# Substitutions in a minibinder for a DUF47 family protein

The target is a DUF47 family protein from Alphaproteobacteria.

Target sequence: MIYYGPPLAVETSENAGQLTRRIRNLIGTVALDCDCRQRVNDALQRFMTQEQQRHDRQCLLDARQHRASIAALVDLLGELEDVSWQEGDRSVFAELAHIFDDIARMAALGSAAMQMISHDGAVP

Starting binder sequence: NKTFKERIDEEFAGAEKIVEEIEDPKLRKKVLRHLKRAKASSPGSELRKRAAKIIKASLPDDDPIVVKFKAAIFRIFDEIDKAENQ

Predicted complex (target, then binder):
């Protein structure tokens, strides 16, 4: 999962599935009849579905932003093709290289976001 | 009543006016390329960090107009960073 907010303390980050398992484990220490236990499980399943949908929406929004960044960077590359290979200030070629690197980075992030949505679609 | 995006767009327009103050056409063209890169990089935190590093390394510190331009770009990036970290 690609996370775009503040860095999490990696060991403290939980996805909705991990949190649901922790809640089920805590509830498992409580003497509940079968009907109450089923109602809790149903509520947790609805929570999982809602969180999966929220995550999928965020991944799609992130990918749209990466696509927009790629488009802008590609447009910038078109302008840089007017630069002469004999350019006296050689730093422009390093600038070109950085633009290609940034496009590659945005593309990798977009691909990862699409893969996450594809995986999430298997569980309601 | 302006959206955050509208405010950022206005600040980039301000930076473009600073580029127009540069009299040397060669330097003006170079700084304009960095403005365009900064705009393209503004949506991504890692892209902003790379653009800032490149601007510091590529643009001189001894031209007061260029220093003004660099300050404007870094202020814009700081504002976006703060908004993303709310």
């Amino acid at each position: 999962m690609i996370y775009y907010g503040p860095p999490l303390a990696v060991e403290t980050s939980e996805n909705a599935g991990q949190l649901t398992r922790r809640i089920r484990n805590l509830i498992g220490t409580v003497a509940l009849d079968c009907d109450c236990r089923q109602r809790v499980n149903d509520a947790l399943q609805r929570f999982m579905t809602q969180e999966q949908q929220r995550h999928d929406r965020q991944c799609l929004l992130d990918a749209r932003q990466h696509r927009a960044s790629i488009a802008a960077l590609v447009d910038l590359l078109g302008e840089l093709e007017d630069v002469s290979w004999q350019e006296g200030d050689r730093s422009v070629f390093a600038e070109l290289a950085h633009i290609f690197d940034d496009i590659a980075r945005m593309a990798a992030l977009g691909s990862a976001a699409m893969q996450m949505i594809s995986h999430d679609g298997a569980v309601p | 009543n302006k959206t955050f995006k509208e405010r950022i767009d206005e600040e980039f327009a301000g930076a473009e006016k600073i580029v127009e103050e540069i009299e040397d056409p060669k330097l003006r063209k170079k700084v304009l390329r960095h403005l365009k890169r900064a705009k393209a990089s503004s949506p991504g935190s890692e892209l902003r960090k790379r653009a800032a590093k490149i601007i510091k390394a590529s643009l001189p510190d001894d031209d007061p107009i260029v220093v003004k331009f660099k300050a404007a770009i870094f202020r814009i990036f700081d504002e976006i960073d703060k908004a993303e970290n709310q």

All structures and effects on binding here are computed predictions, not measurements.

## Round 1: Arg33 to Asn

Problem: Would you expect Arg33 to Asn, in the binder's helix 2, to loosen its hold on the target?

Solution: No, the predicted hold is about the same. Asn33 rests against target Leu76 and hydrogen-bonds to target Glu79, but the starting design has no reliable placement on the target for comparison. The start remains the running best.

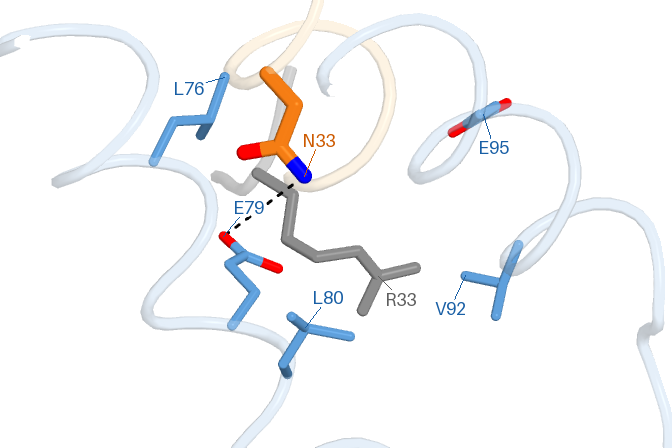
Arg33 to Asn near target Leu76, Glu79 and Glu95, with the old side chain gray, the new one orange and target residues blue. Dashes in these pictures mark polar contacts in a single prediction; the discussion ignores those that don't recur across predictions.

## Round 2: Gly44 to Asp

Problem: Is the interaction likely to be reinforced by Gly44 to Asp, in a binder loop?

Solution: Yes, it is predicted to be greatly reinforced. The binder now takes a defined position, with Asp44 forming a salt bridge to target Arg105 and lying against target Met106. Glycine has no side chain to offer the arginine, so the new charge pair plausibly anchors the loop. Asp44 is carried forward.

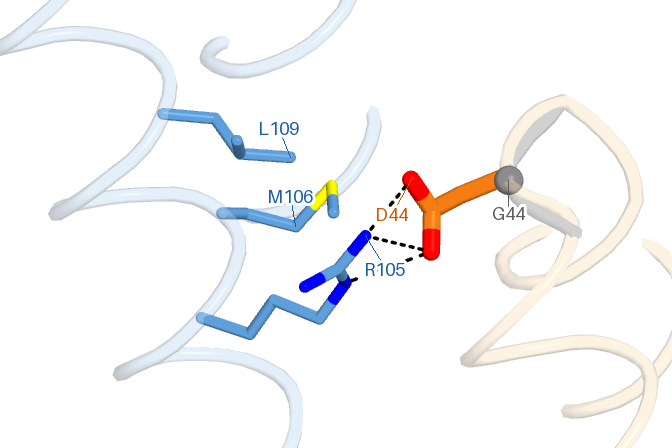
Gly44 to Asp near target Arg105, Met106 and Leu109, with the old binder laid onto the new pose.

## Round 3: Asp9 to Ile and Leu47 to Lys

Problem: True or false: with Asp9 to Ile and Leu47 to Lys, the binder is no longer predicted to bind as well as the running best.

Solution: True; modelled binding is far worse, and the placement becomes uncertain. Binder Asp9, in helix 1, has no lasting target contact, whereas Leu47, in helix 3, sits against target Asp102, Arg105 and Met106. Lysine may spoil that fit and repel the arginine, though the paired substitutions prevent assigning blame. Neither is kept.

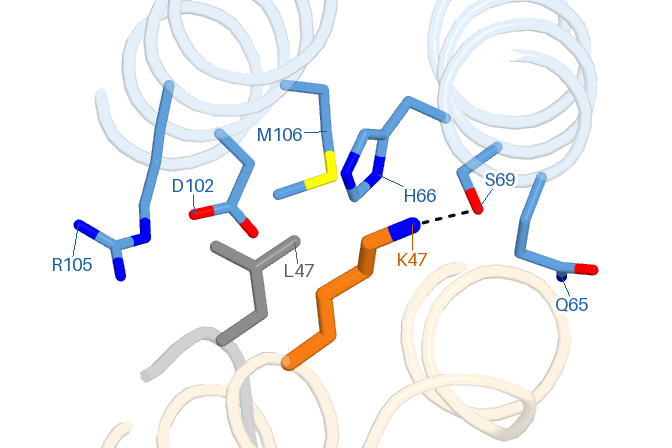
Leu47 to Lys near target Asp102, Arg105 and Met106.

## Round 4: Lys36 to Met

Problem: Would you expect Lys36 to Met, in helix 2, to loosen the binder's hold?

Solution: No, the computed hold is essentially unchanged. Both side chains lean on target Leu76, suggesting that lysine's hydrocarbon stem already supplies what methionine offers. The binder keeps Lys36.

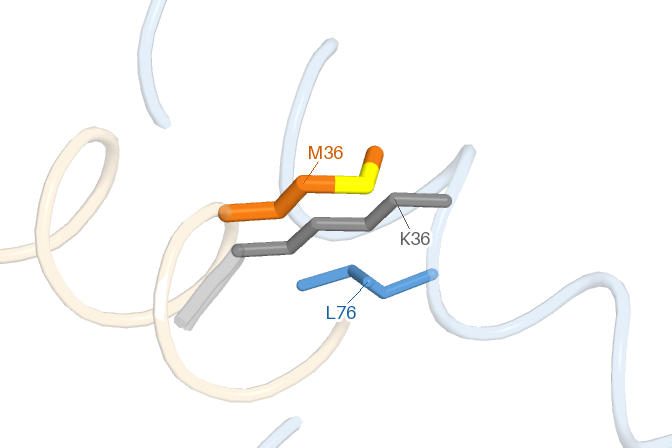
Lys36 to Met beside target Leu76.

## Round 5: Lys68 to Ala

Problem: Is the interaction likely to be reinforced by Lys68 to Ala, in the binder's helix 4?

Solution: Yes, the prediction is a stronger interaction. Neither residue consistently touches the target. Elsewhere, binder Lys30 gains a salt bridge to target Glu95, and binder Ser42 a hydrogen bond to target Tyr4. Alanine favors helices and may steady the fold, an indirect effect that the contacts cannot confirm. Ala68 joins the running best.

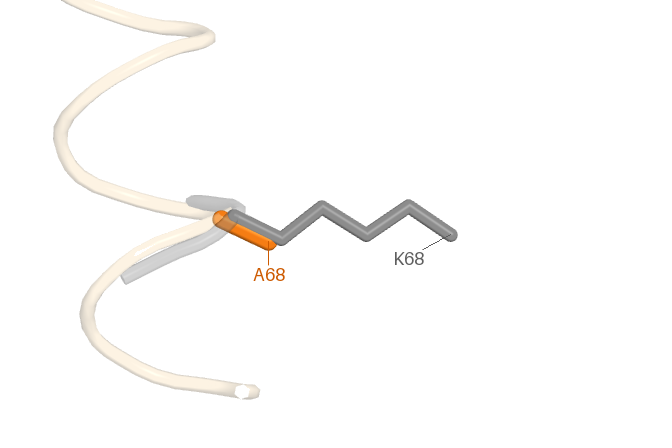
Lys68 to Ala, with no target residue close enough to draw.

## Round 6: Leu32 to Lys

Problem: True or false: with Leu32 to Lys, in helix 2, the binder's predicted binding falls below that of the running best.

Solution: True, it is predicted to bind less well. Position 32 has no stable target contact in either form, yet binder Lys30 loses its bridge to target Glu95, and binder Arg33 its packing against target Leu76. Replacing a hydrophobic side chain with a charged one may unsettle the helix that presents both. Leu32 stays.

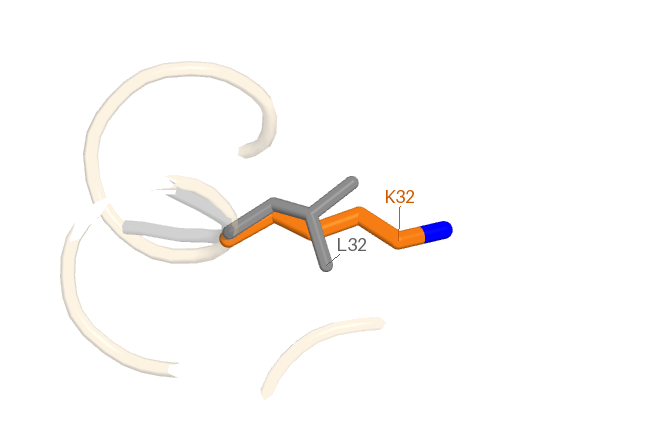
Leu32 to Lys, with no target residue near enough to show.

## Round 7: Asp44 to Glu

Problem: Would you expect Asp44 to Glu to loosen the binder's hold?

Solution: Yes, the modelled hold loosens sharply. Asp44 pairs with target Arg105, while the glutamate variant cannot be placed reliably. The charge is the same, so the extra methylene group probably puts the carboxylate in the wrong place. Asp44 is retained.

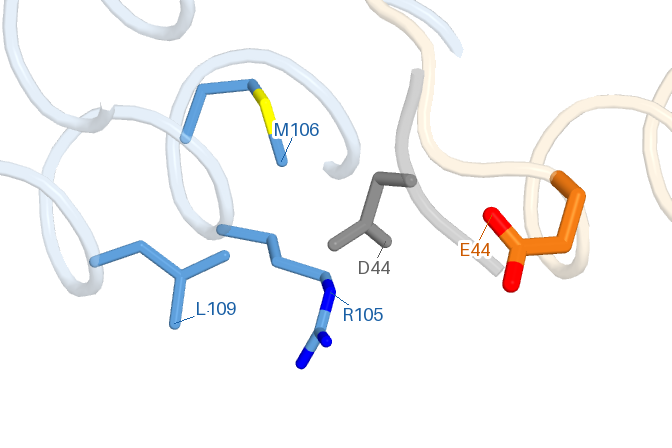
Asp44 to Glu near target Arg105, Met106 and Leu109, with the variant laid onto the earlier design's pose.

## Round 8: Asp44 to Val

Problem: Is the interaction likely to be reinforced by changing binder Asp44 to Val?

Solution: No, it is predicted to be severely undermined. The position's contacts with target Arg105 and Met106 vanish, and the binder sits differently, leaving Val44 without a regular partner. Together, glycine, glutamate and valine suggest that this site needs both negative charge and short reach. Asp44 stays.

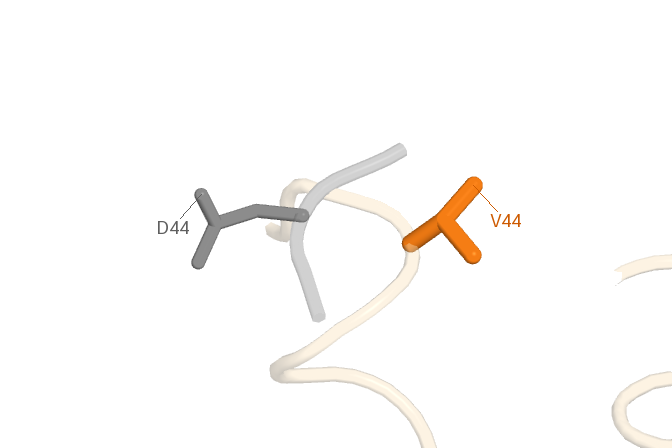
Asp44 to Val, with the old binder laid onto the new pose and no target residue close enough to draw.

## Round 9: Leu47 to Glu and Glu84 to Lys

Problem: True or false: with Leu47 to Glu and Glu84 to Lys, the binder is expected to bind less well than the running best.

Solution: True; predicted binding is much poorer, with no dependable placement. Binder Leu47 lies against target Asp102, Arg105 and Met106, and binder Glu84, in helix 4, against target Gly5. Glutamate at 47 could sacrifice nonpolar packing and repel the aspartate, but neither substitution is tested alone. Both are dropped.

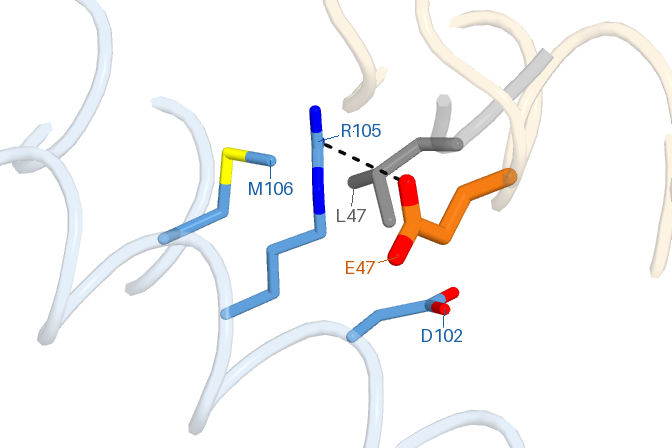
Leu47 to Glu near target Asp102, Arg105 and Met106.

## Round 10: Ser41 to Val and Ile54 to Asp

Problem: Would you expect Ser41 to Val, in helix 2, and Ile54 to Asp, in helix 3, to loosen the binder's hold?

Solution: No, the predicted hold tightens. Ser41 only grazes target Asp102, whereas Val41 nestles against it and target Leu73. At binder position 54, packing against target His98 gives way to a hydrogen bond with it. These gains appear to outweigh losses elsewhere, including the salt bridge from binder Arg50 to target Asp102. Either substitution or both could be responsible, and both are carried forward.

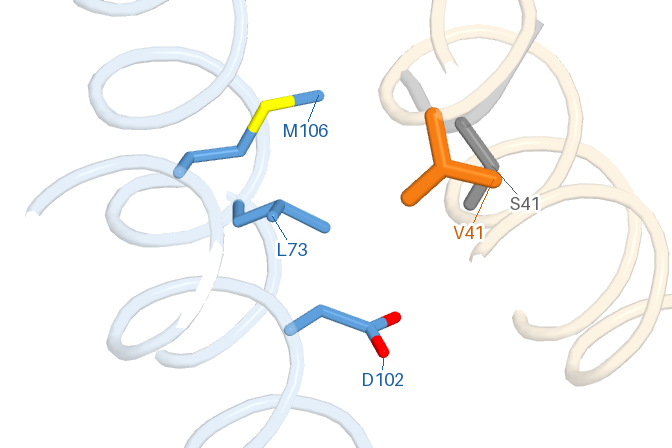
Ser41 to Val near target Leu73, Asp102 and Met106.

## Round 11: Phe4 to Arg and Asp9 to Leu

Problem: Is the interaction likely to be reinforced by Phe4 to Arg and Asp9 to Leu, in the binder's helix 1?

Solution: No, it is predicted to stay much as it is. Neither position holds a target contact before or after, which may explain why such large chemical changes matter so little. Neither is adopted.

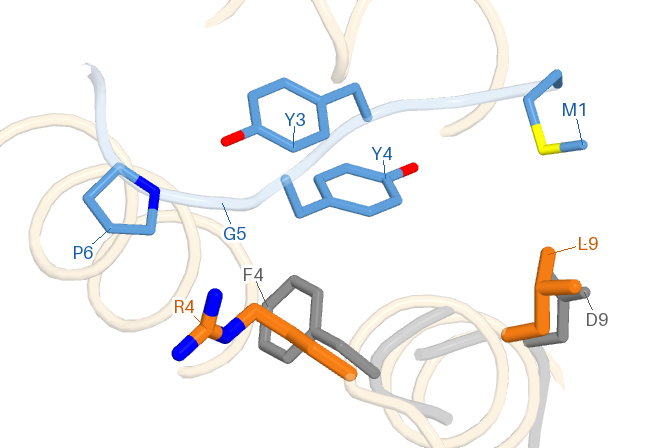
Phe4 to Arg and Asp9 to Leu, with target Met1, Tyr3, Tyr4, Gly5 and Pro6.

## Round 12: Arg37 to Gln

Problem: True or false: with Arg37 to Gln, in helix 2, the binder no longer matches the running best in predicted binding.

Solution: True, computed binding is far weaker. Arg37 forms a salt bridge with target Asp102, and neutral Gln37 manages only a hydrogen bond. Binder Leu47 also loses touch with target Met106. Binder Arg50 picks up a bridge to that same aspartate without rescuing the design, so positive charge seems to matter specifically at 37. Arg37 stays.

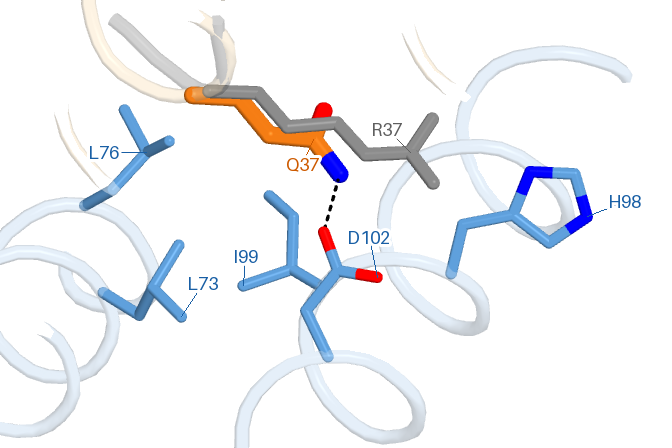
Arg37 to Gln near target His98, Ile99 and Asp102.

## Round 13: Arg33 to Glu and Pro43 to Leu

Problem: Would you expect Arg33 to Glu, together with Pro43 to Leu in the loop, to loosen the binder's hold?

Solution: Yes, the modelled hold loosens. Arg33 bridges to target Glu79 and Glu95. Glu33 preserves the packing but loses both bridges and brings a like charge close to target Glu79. Binder Leu43 keeps proline's contact with target Gln65 and adds target Tyr4. The charge reversal is a plausible cause, although its effect is not isolated. Neither substitution is kept.

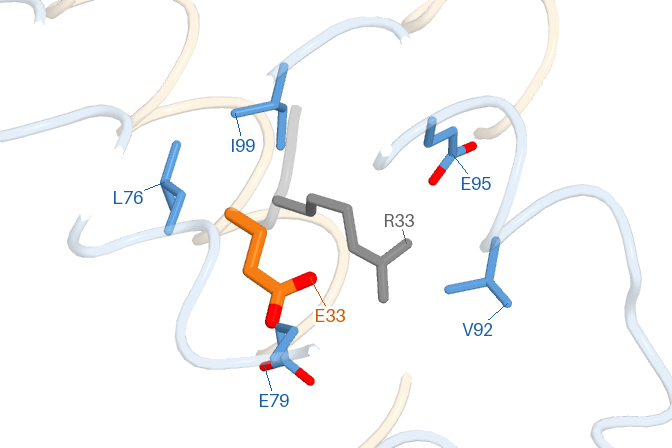
Arg33 to Glu near target Leu76, Glu79 and Glu95.

## Round 14: Lys5 to Gln

Problem: Is the interaction likely to be reinforced by Lys5 to Gln, in the binder's helix 1?

Solution: No, the prediction leaves it about as it is. Lys5 rests on target Met1 and Ile2, while Gln5 hydrogen-bonds to the backbone of target Ile2 and Tyr4 and touches target Tyr3 and Tyr4. This looks like an even trade along the target's terminal loop. The binder keeps Lys5.

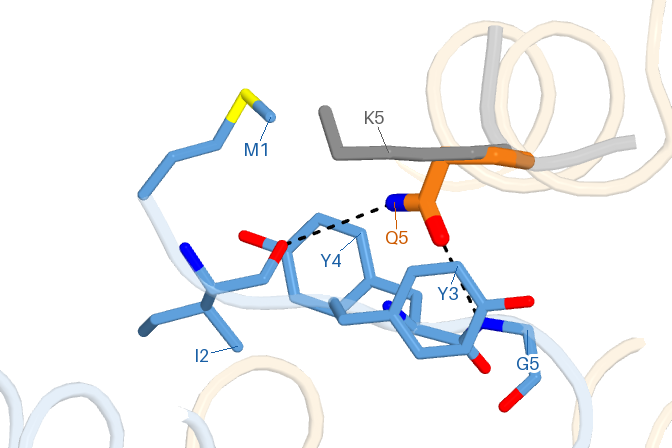
Lys5 to Gln beside target Met1, Ile2, Tyr3 and Tyr4.

## Round 15: Leu47 to Pro

Problem: True or false: with Leu47 to Pro, the binder is predicted to bind less well than the running best.

Solution: True, modelled binding weakens. Pro47 still meets target Asp102 and Arg105 but no longer reaches target Met106. Proline may also distort the start of helix 3. Like the lysine and glutamate variants, this fits a preference for a sizeable nonpolar side chain here. Leu47 is retained.

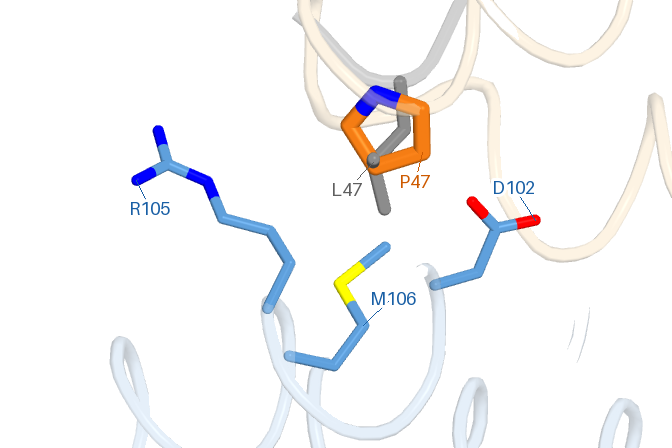
Leu47 to Pro near target Asp102, Arg105 and Met106.

## Round 16: Ile80 to Val

Problem: Would you expect Ile80 to Val, in helix 4, to loosen the binder's hold?

Solution: No, the predicted hold is about the same. Ile80 has no persistent target partner, whereas Val80 touches target Tyr4, which also gains a hydrogen bond from binder Ser42. The contacts do not explain why these additions bring no benefit. Ile80 stays.

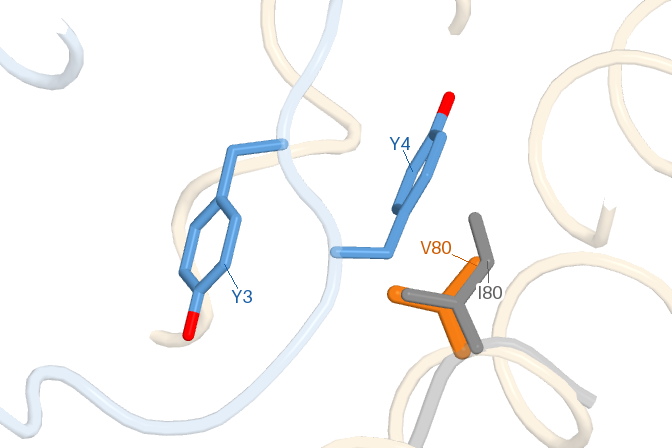
Ile80 to Val near target Tyr3 and Tyr4.

## Round 17: Lys39 to Arg

Problem: Is the interaction likely to be reinforced by Lys39 to Arg, in the binder's helix 2?

Solution: No, it is expected to remain much the same. The charge is conserved, and neither side chain steadily engages the target. Binder Ser42 and Pro43 gain contacts with target Tyr4, apparently to little effect. The binder keeps Lys39.

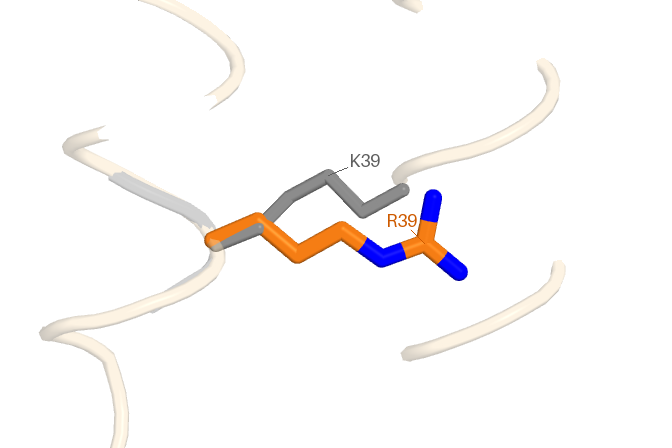
Lys39 to Arg, with no target residue within drawing distance.

## Round 18: Pro43 to Phe

Problem: True or false: with Pro43 to Phe, the binder is no longer predicted to bind as well as the running best.

Solution: False; it is predicted to bind about as well. Pro43 touches target Gln65, and the larger Phe43 also reaches target His66, Ser69 and Met106. The added packing may be offset by losing proline's stiffening of the loop. Pro43 stays.

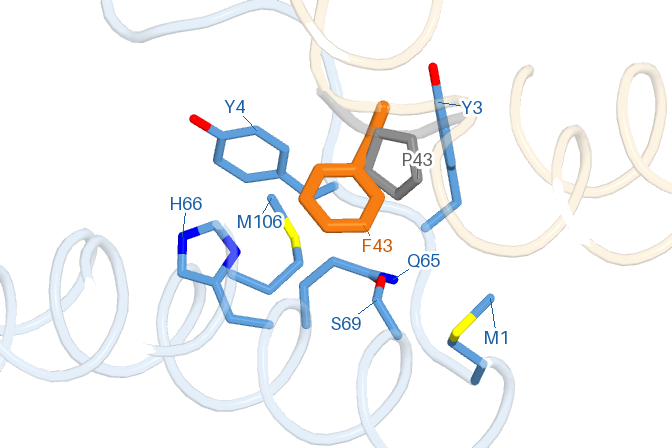
Pro43 to Phe near target Gln65, His66, Ser69 and Met106.

## The resulting design

The overall best carries Ser41 to Val, Gly44 to Asp, Ile54 to Asp and Lys68 to Ala. It is predicted to bind far better than the start, with a confidently modelled interface.

Final binder sequence: NKTFKERIDEEFAGAEKIVEEIEDPKLRKKVLRHLKRAKAVSPDSELRKRAAKDIKASLPDDDPIVVAFKAAIFRIFDEIDKAENQ

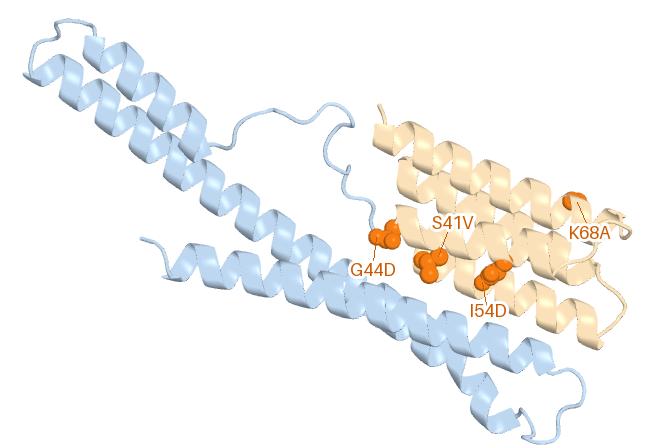
The whole final complex, with the target pale blue, the binder pale orange and the side chains that differ from the start as orange spheres.

## What this target wants from a binder

The predictions favor precisely placed opposite charges along the target's helices. The clearest cases are a short acidic side chain, binder Asp44, facing target Arg105, and a positive one, binder Arg37, facing target Asp102. Binder Arg33 pairs with target Glu79 and Glu95, and binder Lys30 with the latter, though their individual importance is less certain.

They also favor nonpolar packing beside those charges, with binder Leu47 reaching target Met106. Binder Val41, against target Leu73, and binder Asp54, hydrogen-bonded to target His98, are supported only as a pair. Away from the interface, the binder fares better with alanine at 68 and leucine at 32 than with lysine at either.

The predictions argue against lengthening or neutralizing binder Asp44, removing the charge at 37 or putting proline at 47. On the weaker evidence of paired substitutions, they also disfavor a charge at 47 and an acid at 33. The substitutions tried at binder positions 5, 36, 39 and 80, and phenylalanine at 43, leave predicted binding about level, so an added contact alone is no assurance of a better design.